Q: The target is the gammaproteobacterial cobalt-precorrin 5A hydrolase/precorrin-3B C17-methyltransferase, possibly just one domain of it.

Target sequence: MKKDLTRCKGMPGVILGLGCRPGIPVAALERALGEGLTRVGLGPEAVQGVATIDRRGEEAGIQDLCRGHAWPLWCYPAQVLARVPVPHPSAALRRRLGTGSVAAAAALLAAGAPVRDLLLERHVYRDGEGQVVVAVARLPDMGAG

Starting minibinder: SLLKRRNKMELKRKTQAVVDALRGQGRDDLADKMIKEMDILSAHLSDKELLDQFPSIVKDIVN

Folding the sequences together gives this model.
Amino acid sequence: MKKDLTRCKGMPGVILGLGCRPGIPVAALERALGEGLTRVGLGPEAVQGVATIDRRGEEAGIQDLCRGHAWPLWCYPAQVLARVPVPHPSAALRRRLGTGSVAAAAALLAAGAPVRDLLLERHVYRDGEGQVVVAVARLPDMGAG
Amino acid sequence: SLLKRRNKMELKRKTQAVVDALRGQGRDDLADKMIKEMDILSAHLSDKELLDQFPSIVKDIVN
């Protein structure tokens, strides 16, 4: 019945891009990514890794999230993220962080993907203690490299 | 703390005042942009940081 069906050709893998304030609890990150993945019709099983800006790479919540799911984490300096084309960069963010995009730019860069594979540019999750931006980028087919 | 709540309330009040002024001028495009940009910034900066920079933020978004 299911021989070789678990290795479906064309099954999408995605990279989650995350932006958040310092001190964000892992529970808020879990809810944010869950909402973002639901919006694009995916579950956590599709996720191949997480990407963010360098300054957030040491956040306990992000480390705990990636450790709990066994997801790799890629972190990028602002000046690298600033060069990644995204549909709607923020000038106000660029002035303050050095990049007009964190979540979308990081997801695309880690995925090695063109902007057309940006499935979700910006999902804003907000609770009483924090805010998270989630982006979702589809990995190219394995032959794209 | 009372200071954290005051910062959050003041930021909300200031943001809404700008949005209301822009809508009153017929600039719903800028009002919507102000809301969206504040959501983006709030995911990275504290309420205090946003308040400290509020005039500059409005200028960057509106102009």
């Amino acid at each position: 019945m299911k021989k070789d069906l678990t290795r479906c050709k064309g099954m999408p893998g995605v990279i989650l891009g995350l932006g958040c304030r310092p001190g964000i609890p892992v529970a808020a990150l879990e809810r944010a990514l869950g909402e973002g993945l639901t919006r694009v019709g995916l579950g956590p099983e599709a996720v191949q890794g997480v990407a963010t800006i360098d300054r957030r790479g040491e956040e306990a919540g992000i480390q705990d999230l990636c450790r709990g799911h066994a997801w790799p984490l890629w972190c990028y300096p602002a000046q690298v993220l600033a060069r990644v084309p995204v549909p709607h960069p923020s000038a106000a963010l660029r002035r303050r962080l050095g990049t007009g995009s964190v979540a979308a730019a990081a997801a695309l860069l880690a995925a090695g993907a063109p902007v057309r594979d940006l499935l979700l540019e910006r999902h804003v999750y907000r609770d009483g203690e924090g805010q998270v931006v989630v982006a979702v980028a589809r990995l190219p087919d394995m032959g794209a490299g | 703390s009372l200071l954290k709540r005051r910062n959050k309330m003041e930021l909300k009040r200031k943001t809404q005042a700008v949005v209301d002024a822009l809508r009153g001028q017929g600039r719903d495009d800028l009002a919507d942009k102000m809301i969206k940009e504040m959501d983006i910034l709030s995911a990275h900066l504290s309420d205090k940081e946003l308040l400290d920079q509020f005039p500059s933020i409005v200028k960057d978004i509106v102009n």

A: All structures and binding changes here are computed, not measured.

Q: The first mutant edits the binder with Asp39Gly, Ala43Gly and Ile57Val. Asp39 pairs with target Arg126, Ala43 contacts target Cys20, Arg21 and Gln131, and Ile57 rests on target Arg96. What happens?

A: The modelled interface deteriorates sharply, and the binder's placement becomes uncertain. Glycine removes a salt bridge and may loosen helix 2, but no edit can be singled out.

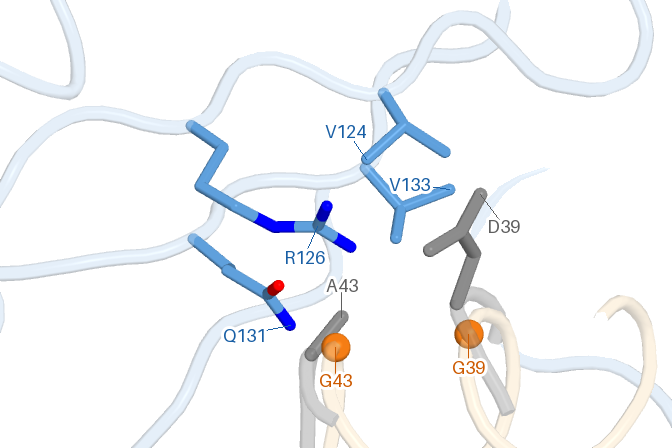
Ala43Gly and Asp39Gly near target Arg126 and Gln131, with old side chains gray, new ones orange and target residues blue. In every panel, a dashed line is a polar contact in that particular model; the discussion ignores those that don't recur across predictions.

Q: What about Met34Phe, at a helix 2 position without steady target contact?

A: Predicted affinity hardly changes. Phenylalanine also stays off the target, though binder Ile61 gains contact with target Ala92.

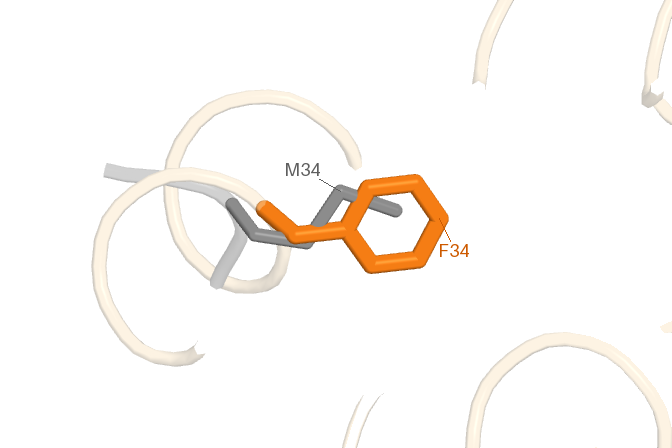
Met34Phe, with no target residue close enough to draw.

Q: Next come His44Tyr, Ile57Ala and Asp60Lys. Loop residue His44 nestles against target Gly19, Leu93, Leu97 and Val102. Ile57 touches target Arg96, and Asp60 forms salt bridges with target Arg95 and Arg96.

A: The modelled interaction gets weaker. Tyrosine keeps histidine's contacts, but Ala57 loses its hold and Lys60 only grazes target Arg95. Putting positive charge beside arginines probably contributes.

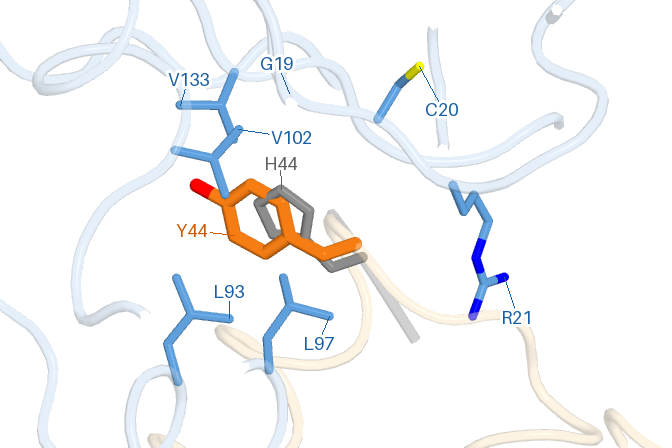
His44Tyr among target Gly19, Leu93, Leu97 and Val102.

Q: And Asp47Tyr, Gln53Glu and Ile57Glu, in helix 3? Asp47 pairs with target Arg21, while Gln53 hydrogen-bonds to target Arg96 and Ile57 leans on it.

A: Predicted affinity decreases. Glu57 gains a salt bridge to target Arg96, but binder positions 53, 56 and 60 lose their polar bonds to it, and Tyr47 only brushes target Arg21. The losses apparently outweigh the gain.

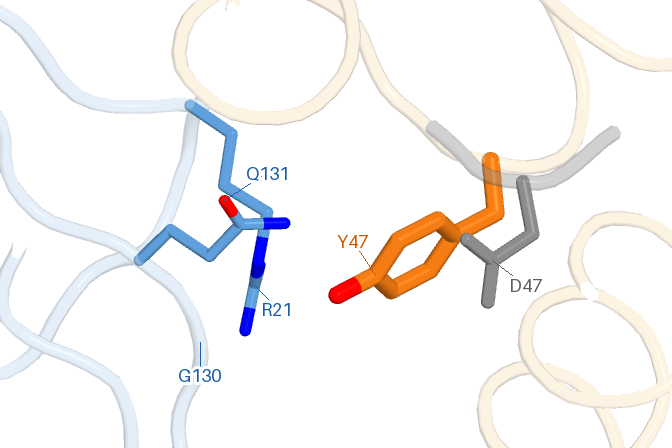
Asp47Tyr near target Arg21, Gly130 and Gln131.

Q: How does Asp60Tyr fare alone, replacing the partner of target Arg95 and Arg96?

A: It is predicted to destabilize the complex severely, leaving no reliable pose. A bulky neutral ring presumably cannot replace a carboxylate between arginines.

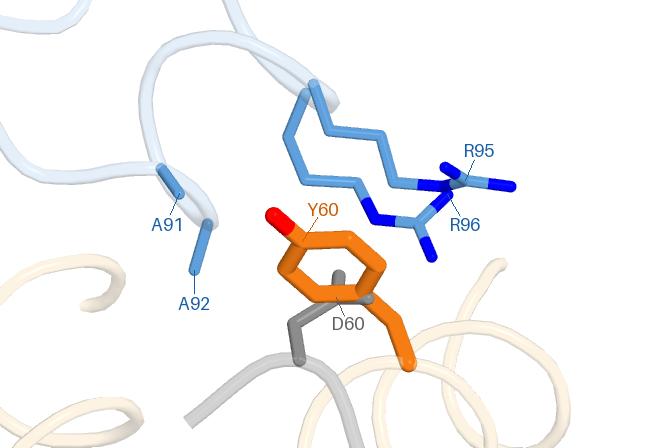
Asp60Tyr beside target Arg95 and Arg96.

Q: Now Asp39Ile, Leu45His and Asp60Asn. The aspartates pair with target Arg126, Arg95 and Arg96. Leu45 touches target Arg96 and bonds through its backbone to target Arg21.

A: This mutant is far less likely to bind, by the model, which cannot place it confidently. Neutralizing both aspartates is a plausible cause, though His45 may contribute.

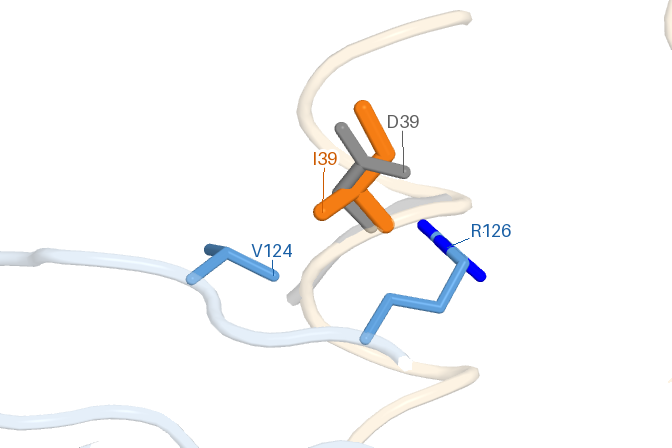
Asp39Ile near target Val124 and Arg126, overlaid on the incumbent's pose.

Q: What of Ser46Glu, where the loop serine grazes target Arg21?

A: The modelled interface is essentially unchanged. Glutamate only skims target Arg21 and Pro22, forming no salt bridge.

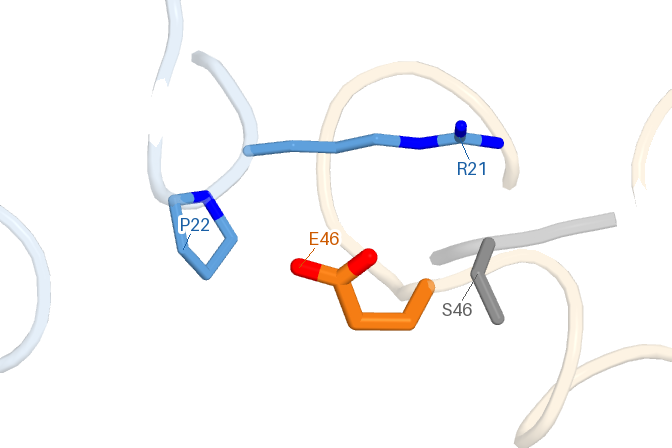
Ser46Glu near target Arg21 and Pro22.

Q: Gln53Arg replaces the glutamine hydrogen-bonded to target Arg96. The result?

A: Predicted affinity decreases. The new arginine scarcely reaches target Arg96, so the lost bond, perhaps with charge repulsion, likely explains it.

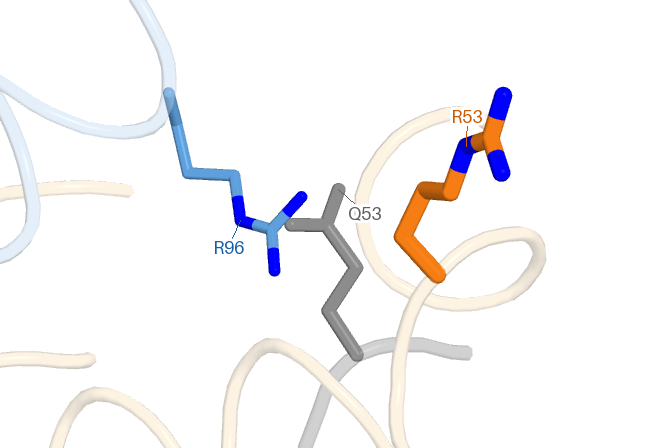
Gln53Arg beside target Arg96.

Q: Consider Asp39Asn, Asp47Ala and Asp60Leu. These aspartates pair with target Arg126, Arg21 and the Arg95/Arg96 pair, respectively.

A: The modelled interaction gets much weaker, with no dependable pose. Removing so much negative charge probably suits this arginine-rich surface poorly.

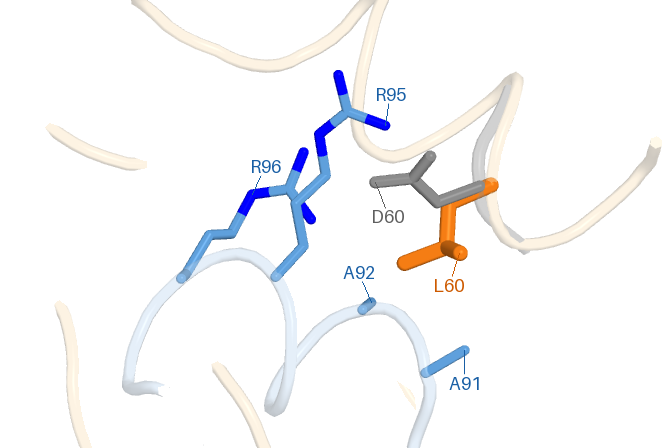
Asp60Leu near target Arg95 and Arg96, overlaid on the incumbent's pose.

Q: And Ser42Gln with Gln53Tyr? Ser42's backbone bonds to target Arg21, and Gln53 bonds to target Arg96.

A: The pair is predicted to destabilize the complex. Gln42 keeps the backbone bond and adds contact with target Gln131, whereas Tyr53 loses its hydrogen bond, making it the likelier cause.

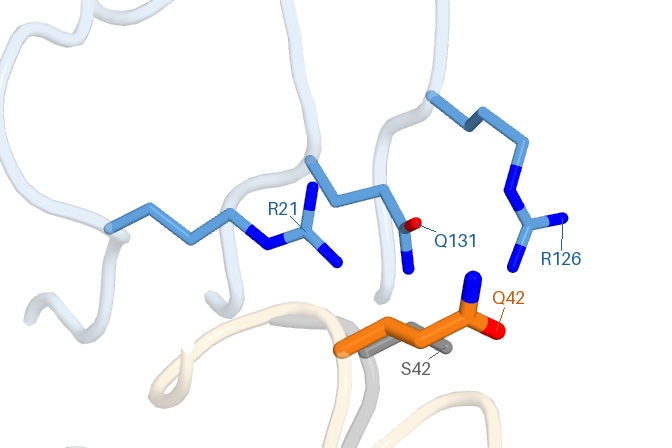
Ser42Gln near target Arg21, Arg126 and Gln131.

Q: Leu50Met changes a helix 3 residue that just brushes target Arg21. What follows?

A: Predicted affinity stays level. Methionine makes no lasting contact, and there was little to lose.

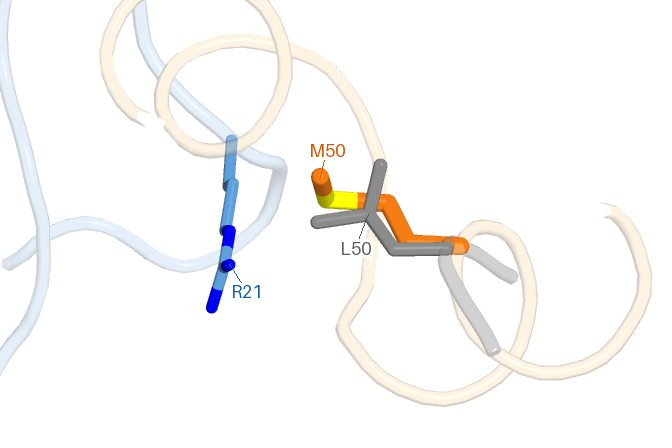
Leu50Met near target Arg21.

Q: Next are Lys8Gln, His44Arg and Asp60Gln. Lys8, in helix 1, grazes target Gly128. His44 occupies the patch around target Leu97, and Asp60 pairs with target Arg95 and Arg96.

A: The modelled interface deteriorates badly, and the pose is uncertain. Losing Asp60 could suffice, although arginine may also fit the largely nonpolar patch poorly.

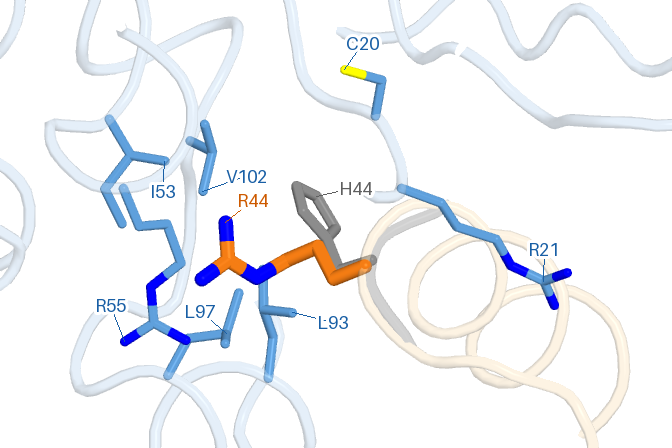
His44Arg near target Leu93, Leu97 and Val102, overlaid on the incumbent's pose.

Q: What about Ser42Lys with His44Asn? Ser42's backbone bonds to target Arg21, and His44 contacts target Gly19, Leu93, Leu97 and Val102.

A: The modelled interface improves, making this the incumbent. Lys42 lies against target Gln131, while Asn44 keeps the leucine and valine contacts and bonds through its backbone to target Arg56. Backbone bonds to target Arg21 disappear, but binder Ala43 reaches target Val132 and binder Lys8 bonds to target Gly128. The smaller asparagine may let the loop settle differently, though this mutant cannot separate the edits.

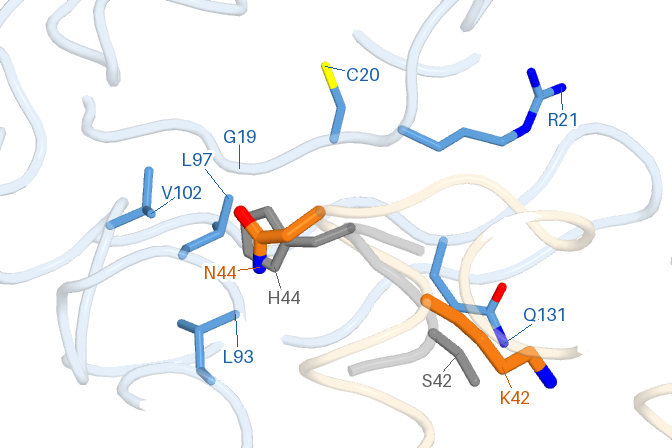
His44Asn and Ser42Lys near target Leu93, Leu97, Val102 and Gln131.

Q: Lys36Glu alters a helix 2 residue with no steady target contact. How does it compare?

A: Predicted affinity increases, and the edit is carried forward. Glu36 forms a salt bridge with target Arg122, and binder Asp39 gains a hydrogen bond to target Gln131. The charge reversal seems to recruit an arginine that lysine could not pair with.

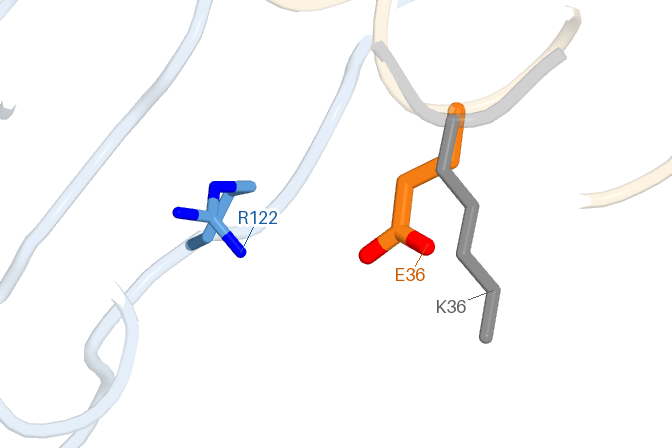
Lys36Glu beside target Arg122.

Q: Now Lys4Glu, Met34Phe and Leu45Phe. Lys4 and Met34 lack steady contacts, and Leu45 now only skims several target residues, including Arg96 and Leu97.

A: The modelled interaction gets stronger, so all three join the incumbent. Phe45 settles against target Arg96 and Leu97, while Glu4 and Phe34 stay off the target. The larger ring plausibly fills space better, but its contribution is not isolated.

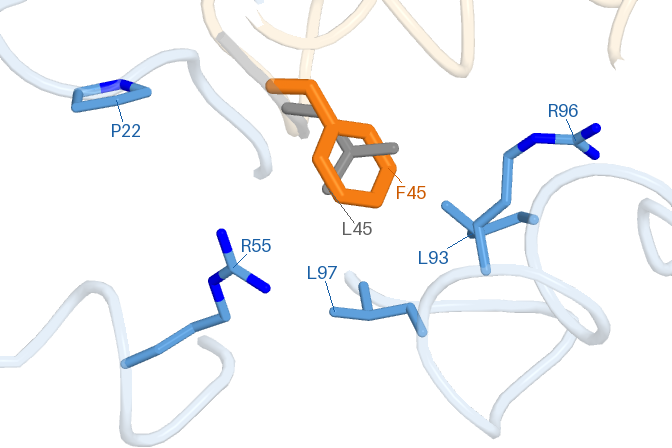
Leu45Phe near target Arg96 and Leu97.

Q: And Glu37Ala, where the helix 2 glutamate hydrogen-bonds to target Ser90?

A: It is less likely to bind, by the model. Alanine cannot make that bond and only grazes target Ala92, which binder Ile61 also stops touching. Both losses may matter.

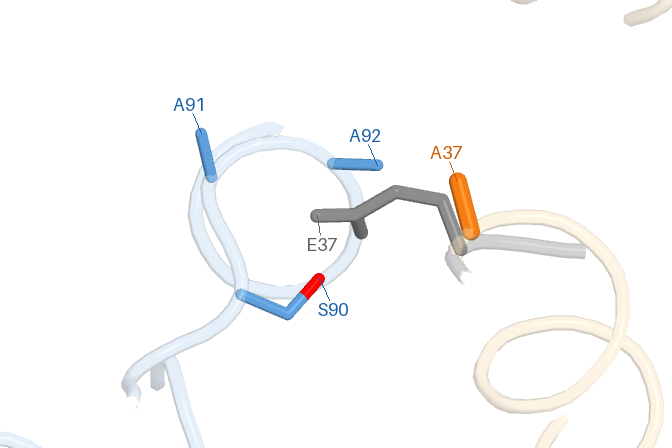
Glu37Ala near target Ser90 and Ala92.

Q: Take Phe34Met, Asn44His and Gln53Asn. Phe34 is off the target, Asn44 contacts target Arg56, Leu93 and Leu97, and Gln53 bonds to target Arg96.

A: Predicted affinity decreases steeply. His44 resumes its earlier contacts without the bond to target Arg56, and binder Glu49 loses a salt bridge to target Arg55. Asn53 loses the hydrogen bond, probably being too short. The blame cannot be apportioned.

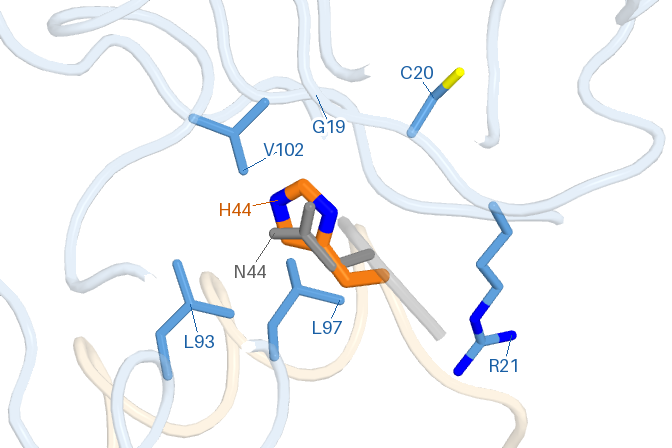
Asn44His among target Gly19, Leu93, Leu97 and Val102.

Q: What about Ile40Arg with Ala43Ser? Ile40 sits against target Ser90, Leu93 and Arg122. Ala43 touches target Gln131, Val132 and Val133, with a backbone bond to target Cys20.

A: Together they are predicted to destabilize the complex greatly. Arg40 bonds to the backbone of target His88 and Gly100, but leaves target Leu93 and brings positive charge near target Arg122. Ser43 trades its packing for a bond to target Gln131. The new hydrogen bonds apparently cannot offset repulsion and lost nonpolar contact.

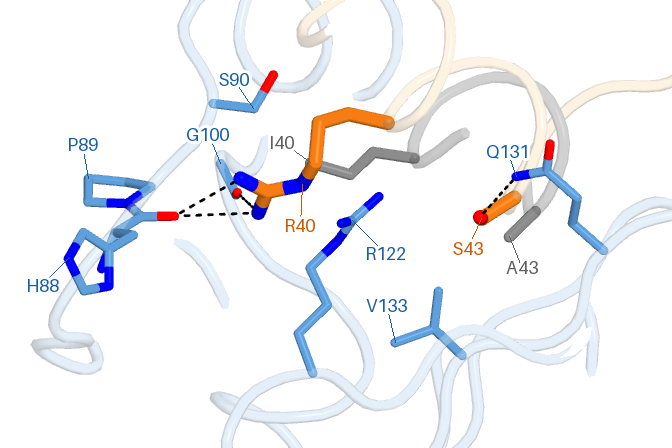
Ala43Ser and Ile40Arg near target Ser90, Arg122, Gln131 and Val133.

Q: And Asn44His alone, replacing the residue that contacts target Arg56, Leu93 and Leu97?

A: The modelled interaction gets weaker. Backbone bonds to target Arg21 return, but the links to target Arg56, Gly128 and Val132 go. Asparagine therefore seems to suit this loop better. The Arg56 bond is probably not the whole reason, since it also appeared in mutants predicted to be weaker.

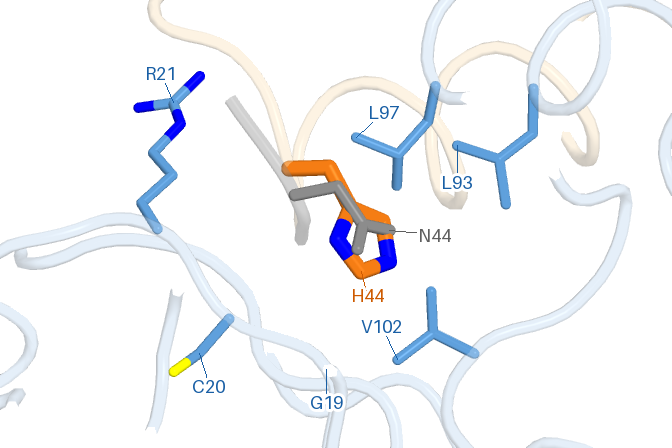
Asn44His near target Arg21, Leu93, Leu97 and Val102.

Q: Which design is best overall?

A: The incumbent carrying Lys4Glu, Met34Phe, Lys36Glu, Ser42Lys, His44Asn and Leu45Phe. Its predicted affinity is far above the starting design's, and its interface is modelled confidently.

Final sequence: SLLERRNKMELKRKTQAVVDALRGQGRDDLADKFIEEMDILKANFSDKELLDQFPSIVKDIVN

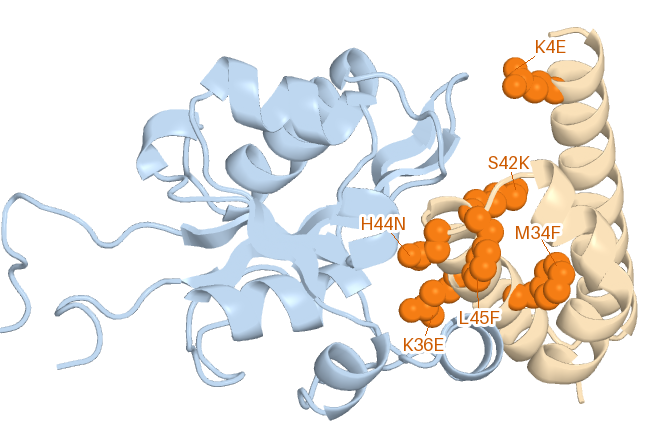
The final complex, with target pale blue, binder pale orange and changed side chains as orange spheres.

Q: What does this target want from a binder?

A: The predictions favor acidic side chains facing its arginines: binder Asp60 at target Arg95 and Arg96, Glu36 at target Arg122 and, on less direct evidence, Asp39 at target Arg126. They also favor hydrogen bonds from binder Glu37 to target Ser90 and from binder Gln53 to target Arg96.

Among these polar anchors, the best design sets nonpolar Ile40, Leu41, Phe45 and Ile57 against the target's Leu93 to Leu97 stretch, with small Ala43 against its strand and compact Asn44 in the loop. Binder positions 46 and 50 tolerated the edits tried.

The predictions argue against replacing Asp60 or Gln53, placing positive charge against target arginines, and trading nonpolar packing for extra hydrogen bonds.